Target, an AlpA family transcriptional regulator from Gammaproteobacteria (possibly one domain of it): MQLIKLPEVLKMVPVGKTTWYGLINSKQAPAPIQLGARSVAWDKADIEAWILKRKAANDSDLEASKN

Starting antibody Fv, heavy-chain then light-chain variable domain: VH: QVQLPESGPRLVKPSETLSLTCSVSGESITTGPYFYTWIRQHPGKGLEWIGNINKLGTANYSPSLKTRLTISIDTSKNQFYLRLNSATAADTAVYYCARFQPTSDIDPDDDEEPVVWGQGTTVTVSS VL: DIVMTQSPLSLPVTPGEPASISCRSSQSLVDSDGDNYLDWYLQKPGQSPQLLIYLASERDSGVPDRFSGSGSGTYFTLKISRVEAEDVGVYYCMQSFSPIATFGQGTKVEIK

Predicted complex (target, then binder):
């Protein structure tokens, strides 16, 4: 398991901080893990899986539009 | 502006439960992944970190208080709470609530305060 | 828990002169990215504490540049290049590396 902090998450998912936490609050993105009294991180694999899930949805939409 | 007024009884009898409320105003507790924190200061002494809680209800407690301490949160009321059982005179202190932003989230270019403190409330434990 | 030890505990200063406060932790506060989870706070007389420095060396917005933090691992320093009358109060370091945060004992800075 590799844990990554917000700056690295936002490099992988190039959205703003407010947008990212909005997605988390609406349960549309992975919630962070608490590490310390002022630190959170994400499992990198969860971020990768989330990206793949969105890619699959886009690919499905593209296949639908060809029909 | 985000504000964190503390409230609760100012006098507590020995052996009873010390209970405090922190009311968060100006922003929803569900915004961002903040650490909602209780800190106290005994008369003439330094700051003592008591514990924290996040919006999901995950709490951490100072080991010295852990056996008597409960911190809880109610996101629908935008409040979080301190309960300290079996109070003694040694629990007499000013109690602060505070909201801490994760340090990796701090952006010097935005207006968000990294730490917000309440004004503090004095609780006296006495017969 | 991580024990935080400040020195000195009392620091009388002359306005316009520099001041230096140290903070030592019983365990390293640096993570694998090189970030040190050490804050400095000032509590002015009759007020709630206020953040000065986070991540050992980063000034909070609005904090005058006469305040600077340095250090890594287990030893940290807060410096005031020229003390002003409004700088009096008690200074605290706090570690947030552990899920259980801890404060130093405080350093009382006062005008002599």
């Amino acid at each position: 398991m590799q844990l990554i902090k917000l700056p690295e998450v936002l490099k992988m998912v190039p959205v703003g901080k407010t947008t990212w936490y909005g997605l988390i609050n609406s349960k549309q993105a992975p919630a962070p893990i608490q590490l310390g009294a002022r630190s959170v991180a994400w499992d990198k694999a969860d971020i990768e899986a989330w990206i793949l899930k969105r890619k699959a949805a886009n690919d499905s939409d593209l296949e639908a539009s060809k029909n | 502006q985000v504000q964190l007024p503390e409230s609760g009884p100012r006098l507590v009898k020995p052996s009873e439960t010390l209970s405090l409320t922190c009311s968060v105003s100006g922003e929803s507790i569900t915004t961002g992944p903040y650490f909602y924190t209780w800190i106290r200061q005994h008369p003439g002494k330094g700051l003592e970190w008591i514990g924290n809680i996040n919006k999901l209800g995950t709490a951490n407690y100072s080991p010295s208080l852990k056996t008597r301490l409960t911190i809880s949160i109610d996101t629908s009321k935008n409040q979080f709470y301190l309960r300290l059982n079996s109070a003694t005179a040694a629990d007499t202190a000013v109690y602060y609530c505070a909201r801490f932003q994760p340090t990796s989230d701090i952006d010097p270019d935005d207006d968000e305060e990294p730490v917000v403190w309440g004004q503090g409330t004095t609780v006296t434990v006495s017969s | 828990d991580i024990v935080m030890t400040q020195s000195p505990l009392s620091l009388p200063v002359t306005p316009g002169e520099p001041a230096s406060i140290s903070c030592r932790s019983s365990q390293s506060l640096v993570d694998s990215d090189g970030d040190n989870y050490l804050d400095w706070y000032l509590q002015k007389p009759g007020q709630s504490p206020q953040l000065l420095i986070y991540l050992a060396s980063e000034r909070d917005s609005g904090v005058p540049d006469r305040f600077s933090g340095s250090g890594s691992g287990t030893y940290f320093t807060l410096k005031i290049s020229r003390v002003e009358a409004e700088d009096v109060g008690v200074y605290y370091c706090m570690q947030s590396f552990s899920p259980i945060a801890t404060f130093g004992q405080g350093t009382k800075v006062e005008i002599k």

In this document, effects on binding are inferred by computation, as are the structures; none has been observed experimentally. Residues are numbered sequentially along each chain, not by an antibody scheme.

The site combines helical residues (Leu6, Pro7, Lys17, Thr18, Tyr21, Asn25), strand residues (Gln34, Leu35, Gly36, Ser39, Val40) and loop residues (Lys5, Ala31, Pro32, Ala37, Arg38). It is rich in positive charge, with greasy and aromatic patches between the lysines and the arginine.

In the starting model, the heavy-chain CDR-H3 answers much of that charge: Asp110 and Glu112 form salt bridges with target Lys17, while Gln101 and Thr103 hydrogen-bond to target Arg38. Heavy-chain Phe35 in CDR-H1 lies across the Gln34 to Val40 strand region. In the light chain, Asp31, Asp33 and Asp35 surround target Lys5, Asp39 pairs with target Arg38, and Ser96 and Ser98 make backbone hydrogen bonds to target Ala37.

## Heavy-chain Pro102 to Trp

Pro102 sits in CDR-H3, where its compact ring rests against target Val40. The mutation puts a much larger aromatic side chain there.

The design underperforms the starting antibody in silico, so the start remains the working design. The model cannot place Trp102 with confidence, which suggests that the bulky ring has no well-defined home beside Val40.

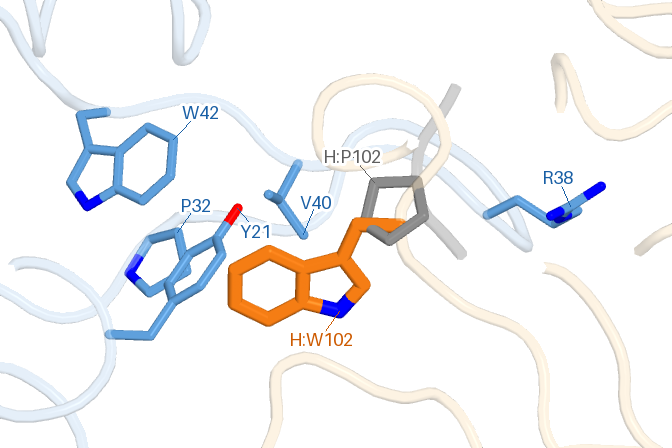
Close-up of heavy-chain Pro102 to Trp, old side chain gray, new one orange, with target Tyr21, Pro32, Arg38, Val40 and Trp42 in blue. Only one of the repeated predictions is pictured each time, with dashes for its possible hydrogen bonds; only those that persist from model to model count as bonds in the text.

## Heavy-chain Ile106 to Val

Ile106, also in CDR-H3, makes only marginal contact with target Arg38. Val is slightly smaller and equally greasy.

Predicted affinity holds level, and the working design stays as it is. Val106 grazes Arg38 much as Ile106 did, so a small trim at the edge of the interface probably has little to disturb.

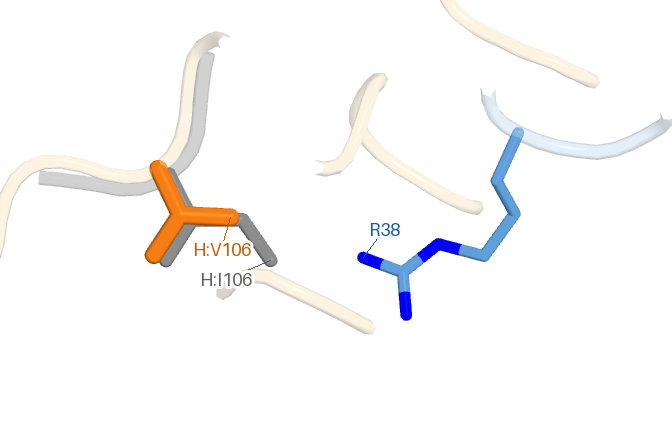
Close-up of heavy-chain Ile106 to Val, with target Arg38.

## Light-chain Asp31 to Pro

Asp31 in CDR-L1 forms a salt bridge with target Lys5, alongside Asp33 and Asp35. Pro is rigid and uncharged.

Predicted affinity falls, and the mutation is not kept. Pro31 has no lasting contact with the target; the likely cost is the lost negative charge facing Lys5, which the two neighboring aspartates do not seem to cover fully.

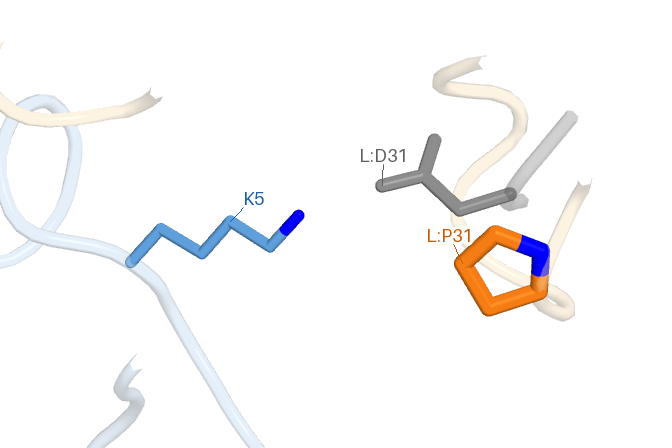
Close-up of light-chain Asp31 to Pro, with target Lys5.

## Light-chain Ser96 to Ala

Ser96 in CDR-L3 makes a backbone-to-backbone hydrogen bond with target Ala37 and lies against Ala37 and Arg38. The mutation removes only its hydroxyl.

This design outperforms its predecessor in silico and becomes the working design. Yet Ala96 keeps every one of those contacts, so they don't explain the gain. One possibility is that the hydroxyl had no partner and was better left out.

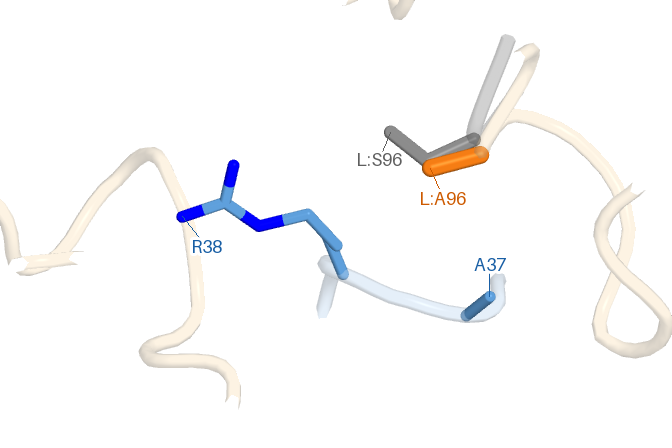
Close-up of light-chain Ser96 to Ala, with target Ala37 and Arg38.

## Light-chain Asp31 to Met

Position 31 of CDR-L1 changes again, this time from Asp, still paired with target Lys5, to the long, greasy Met.

The design underperforms, and Asp31 stays. Met31 does find a surface, settling on target Ser39, but the salt bridge is gone, and in this model light-chain Asp35 loses its own bridge to Lys5 too. As with Pro, the missing charge is the simplest explanation.

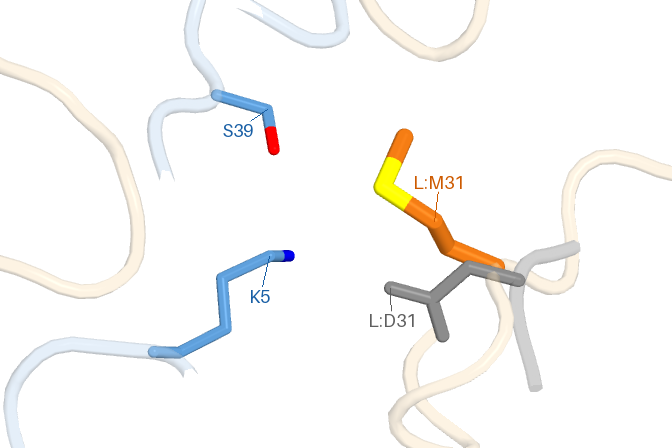
Close-up of light-chain Asp31 to Met, with target Lys5 and Ser39.

## Heavy-chain Gly32 to Leu

Gly32 in CDR-H1 has no side chain and no steady contact with the target. Leu adds a branched, greasy one.

The result is a tie in silico, and Gly32 stays in the working design. Leu32 now leans on target Tyr21, and neighboring heavy-chain Thr31 gains a backbone hydrogen bond to target Asn25. Why these additions bring no predicted benefit is not clear from the contacts.

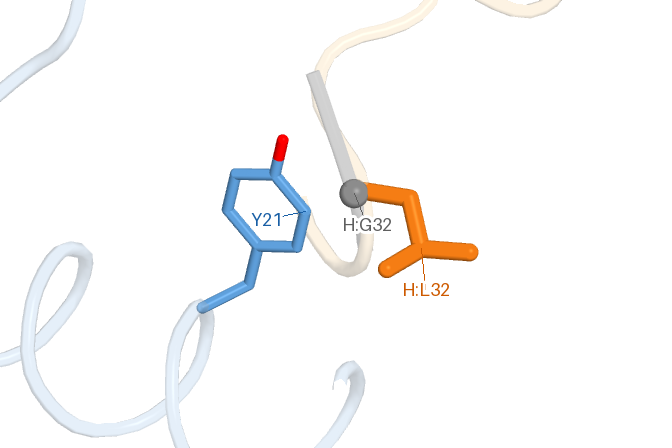
Close-up of heavy-chain Gly32 to Leu, with target Tyr21.

## Heavy-chain Pro33 to Phe

Pro33, next along CDR-H1, touches target Tyr21 and little else. Phe offers a broad aromatic face instead.

Predicted affinity rises by a large margin, and Phe33 enters the working design. The new ring reaches Tyr21, Pro32 and Val40 together. Elsewhere, heavy-chain Thr30 now meets target Asn25, and the Lys55 side chain hydrogen-bonds to the backbone of Tyr21. The larger buried greasy surface probably accounts for much of the gain.

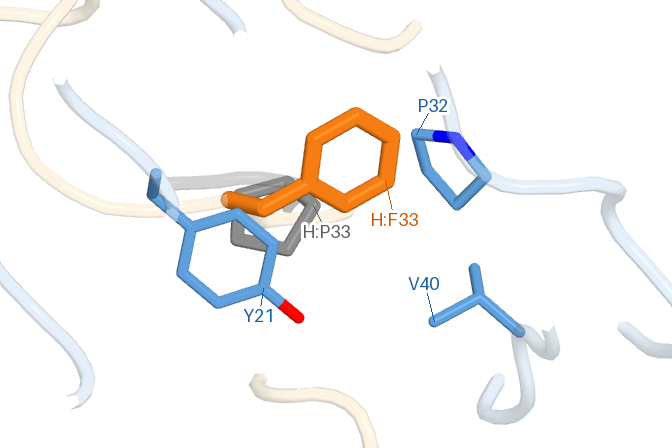
Close-up of heavy-chain Pro33 to Phe, with target Tyr21, Pro32 and Val40.

## Light-chain Ala96 to Ser

This mutation restores the original Ser in CDR-L3, now with Phe33 in place. Ala96 holds target Ala37 through its backbone and lies against Ala37 and Arg38.

In silico the two are indistinguishable, and Ala96 is retained. The contacts are again identical. The earlier advantage of Ala over Ser therefore looks modest, or dependent on the rest of the design.

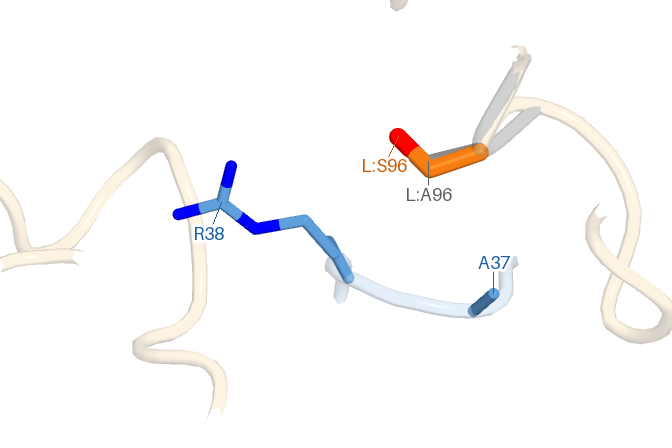
Close-up of light-chain Ala96 to Ser, with target Ala37 and Arg38.

## Heavy-chain Gly32 to Leu, beside Phe33

The same CDR-H1 mutation returns in a changed setting: Gly32 now has Phe33 as its neighbor and only skims target Tyr21.

This time the design outperforms its parent in silico, and Leu32 joins the working design. Leu32 lies against target Lys17 and Thr18 rather than Tyr21. Heavy-chain Pro114 gains a backbone hydrogen bond to target Arg38, though Thr103 gives up a side-chain one to the Arg38 backbone. Perhaps Phe33 occupies the Tyr21 surface and leaves Leu32 a separate patch to cover.

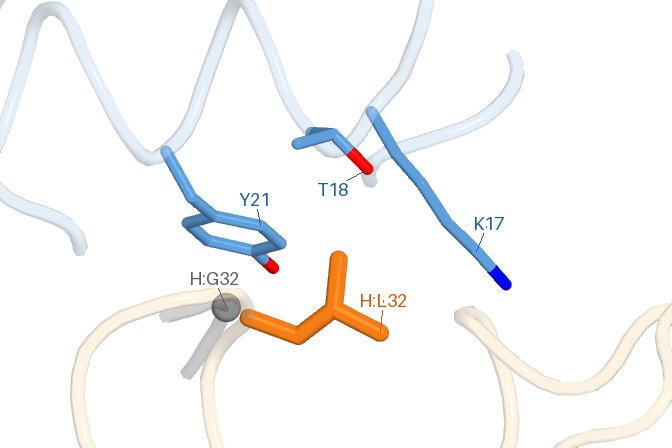
Close-up of heavy-chain Gly32 to Leu, with target Lys17, Thr18 and Tyr21.

## Light-chain Ser98 to Val

Ser98 in CDR-L3 binds target Ala37 backbone to backbone. Val swaps its small polar side chain for a greasy one.

Predicted affinity barely moves, and Ser98 stays. The backbone hydrogen bond survives, which fits a position where the side chain matters little.

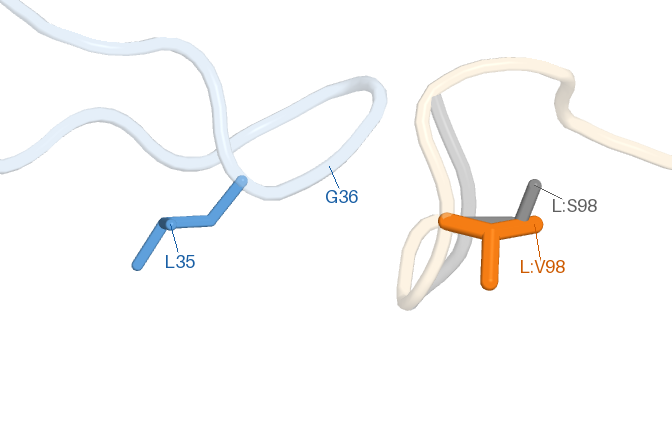
Close-up of light-chain Ser98 to Val, with target Leu35 and Gly36.

## Heavy-chain Glu112 to Asp

Glu112 in CDR-H3 shares target Lys17 with heavy-chain Asp110, each through a salt bridge. Asp keeps the charge on a shorter side chain.

The change is neutral in silico, and Glu112 remains. Asp112 still pairs with Lys17, so the charge seems to matter more here than the exact length.

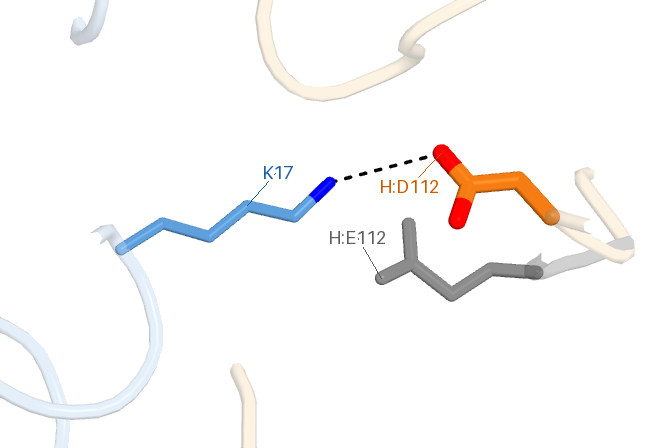
Close-up of heavy-chain Glu112 to Asp, with target Lys17.

## Light-chain Ala96 to Glu

Ala96 again holds target Ala37 and Arg38, and Glu would bring a negative charge close to that arginine.

The design underperforms badly, and Ala96 stays. Glu96 does form the salt bridge with Arg38 and keeps the backbone hydrogen bond to Ala37. But its packing on Ala37 disappears, as do heavy-chain Pro102's contact with Val40 and Pro114's hydrogen bond to Arg38. The larger, charged side chain probably disrupts a closely fitted region, at a cost one salt bridge does not repay.

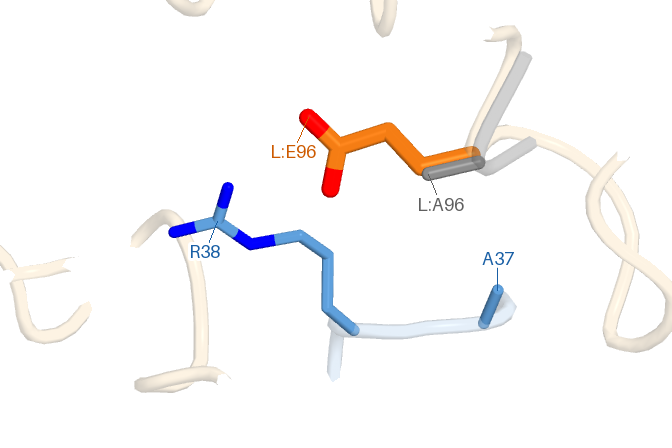
Close-up of light-chain Ala96 to Glu, with target Ala37 and Arg38.

## Heavy-chain Pro102 to Gly

Pro102, still resting on target Val40, is now cut back to Gly, which has no side chain at all.

Predicted affinity falls sharply, and Pro102 stays. Gly102 only brushes Arg38, and the Pro114 hydrogen bond to Arg38 is lost as well. Both the missing greasy contact and a more flexible loop could contribute.

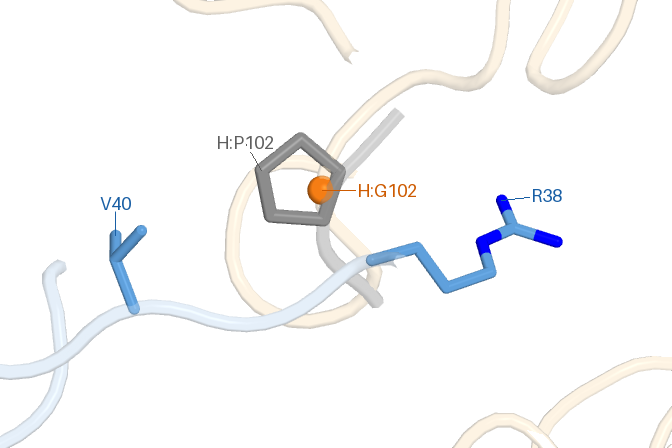
Close-up of heavy-chain Pro102 to Gly, with target Arg38 and Val40.

## Heavy-chain Pro114 to Thr

Pro114, near the end of CDR-H3, reaches target Arg38 through a backbone hydrogen bond. Thr is polar and less rigid.

The design matches its parent in silico, and Pro114 is kept. Thr114 makes the same backbone hydrogen bond, which may be why the swap is tolerated.

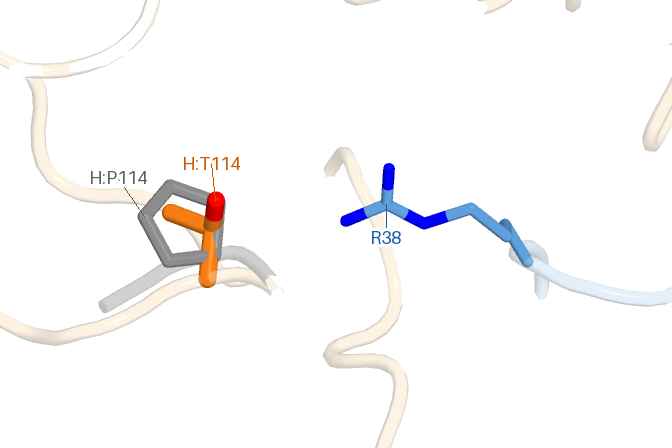
Close-up of heavy-chain Pro114 to Thr, with target Arg38.

## Heavy-chain Phe33 to Leu

Phe33 covers target Tyr21, Pro32 and Val40 from CDR-H1. Leu is also greasy, but smaller and not aromatic.

The two come out even, and Phe33 stays. Leu33 still covers Tyr21 and Val40, losing only Pro32, so greasy bulk seems to matter more here than aromaticity.

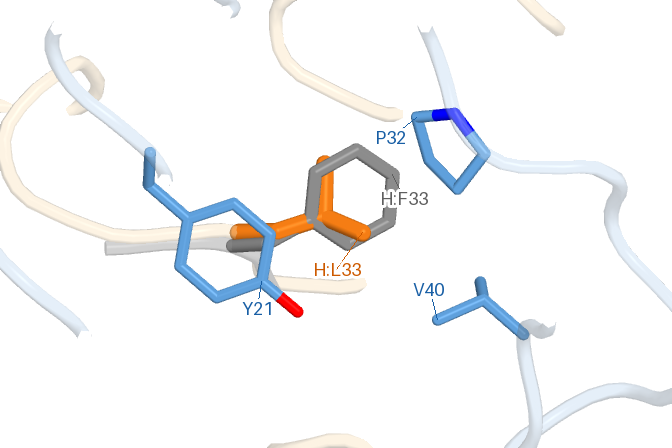
Close-up of heavy-chain Phe33 to Leu, with target Tyr21, Pro32 and Val40.

## Heavy-chain Pro114 to Val

Pro114, with its backbone hydrogen bond to target Arg38, is now replaced by branched, greasy Val.

This design underperforms, and the working design stands. Val114 loses the hydrogen bond that Thr114 preserved, and Pro102 no longer rests on Val40. The drop is consistent with the loss of that backbone contact.

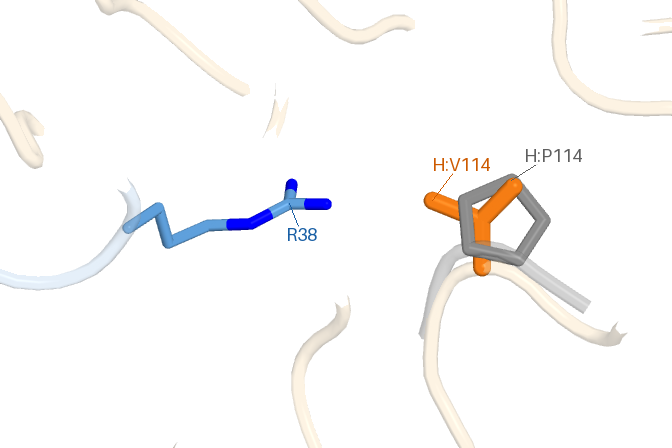
Close-up of heavy-chain Pro114 to Val, with target Arg38.

## The overall best

The best design carries three mutations: light-chain Ser96 to Ala, heavy-chain Pro33 to Phe and heavy-chain Gly32 to Leu. Its predicted affinity is far above that of the starting antibody.

Final antibody Fv, heavy-chain then light-chain variable domain: VH: QVQLPESGPRLVKPSETLSLTCSVSGESITTLFYFYTWIRQHPGKGLEWIGNINKLGTANYSPSLKTRLTISIDTSKNQFYLRLNSATAADTAVYYCARFQPTSDIDPDDDEEPVVWGQGTTVTVSS VL: DIVMTQSPLSLPVTPGEPASISCRSSQSLVDSDGDNYLDWYLQKPGQSPQLLIYLASERDSGVPDRFSGSGSGTYFTLKISRVEAEDVGVYYCMQAFSPIATFGQGTKVEIK

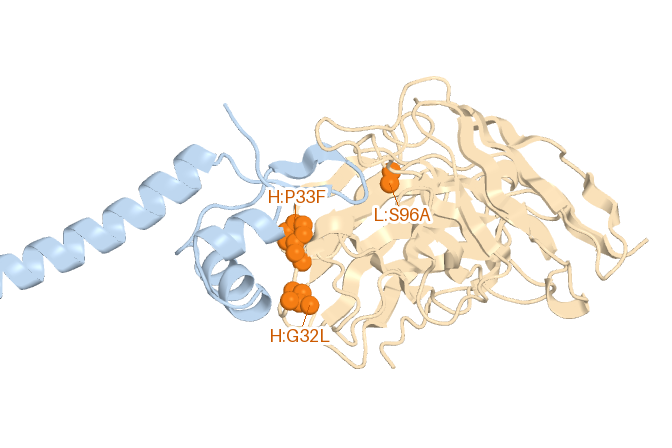
The whole final complex, target pale blue and binder pale orange, with the side chains that differ from the start as orange spheres.

## What this target wants from a binder

The predictions favor a greasy CDR-H1 over the target's helical face. Heavy-chain position 33 wants a sizeable hydrophobic residue, Phe or Leu, against Tyr21 and Val40. Leu at position 32 helps once Phe33 is present, but showed no benefit beside Pro33.

They also favor negative charge opposite the lysines. Light-chain Asp31 should stay acidic near Lys5, since both uncharged replacements did worse; at heavy-chain position 112, either Glu or Asp serves Lys17.

Around Arg38, Ala37 and Val40, fit appears to outweigh added interactions. Heavy-chain Pro102 is best left alone, as both a larger and a smaller replacement lost ground. Light-chain position 96 wants a small residue, with Ala at least as good as Ser, and Glu is one to avoid despite the nearby arginine. Heavy-chain position 114 accepts Pro or Thr, which keep the backbone hydrogen bond to Arg38, but not Val.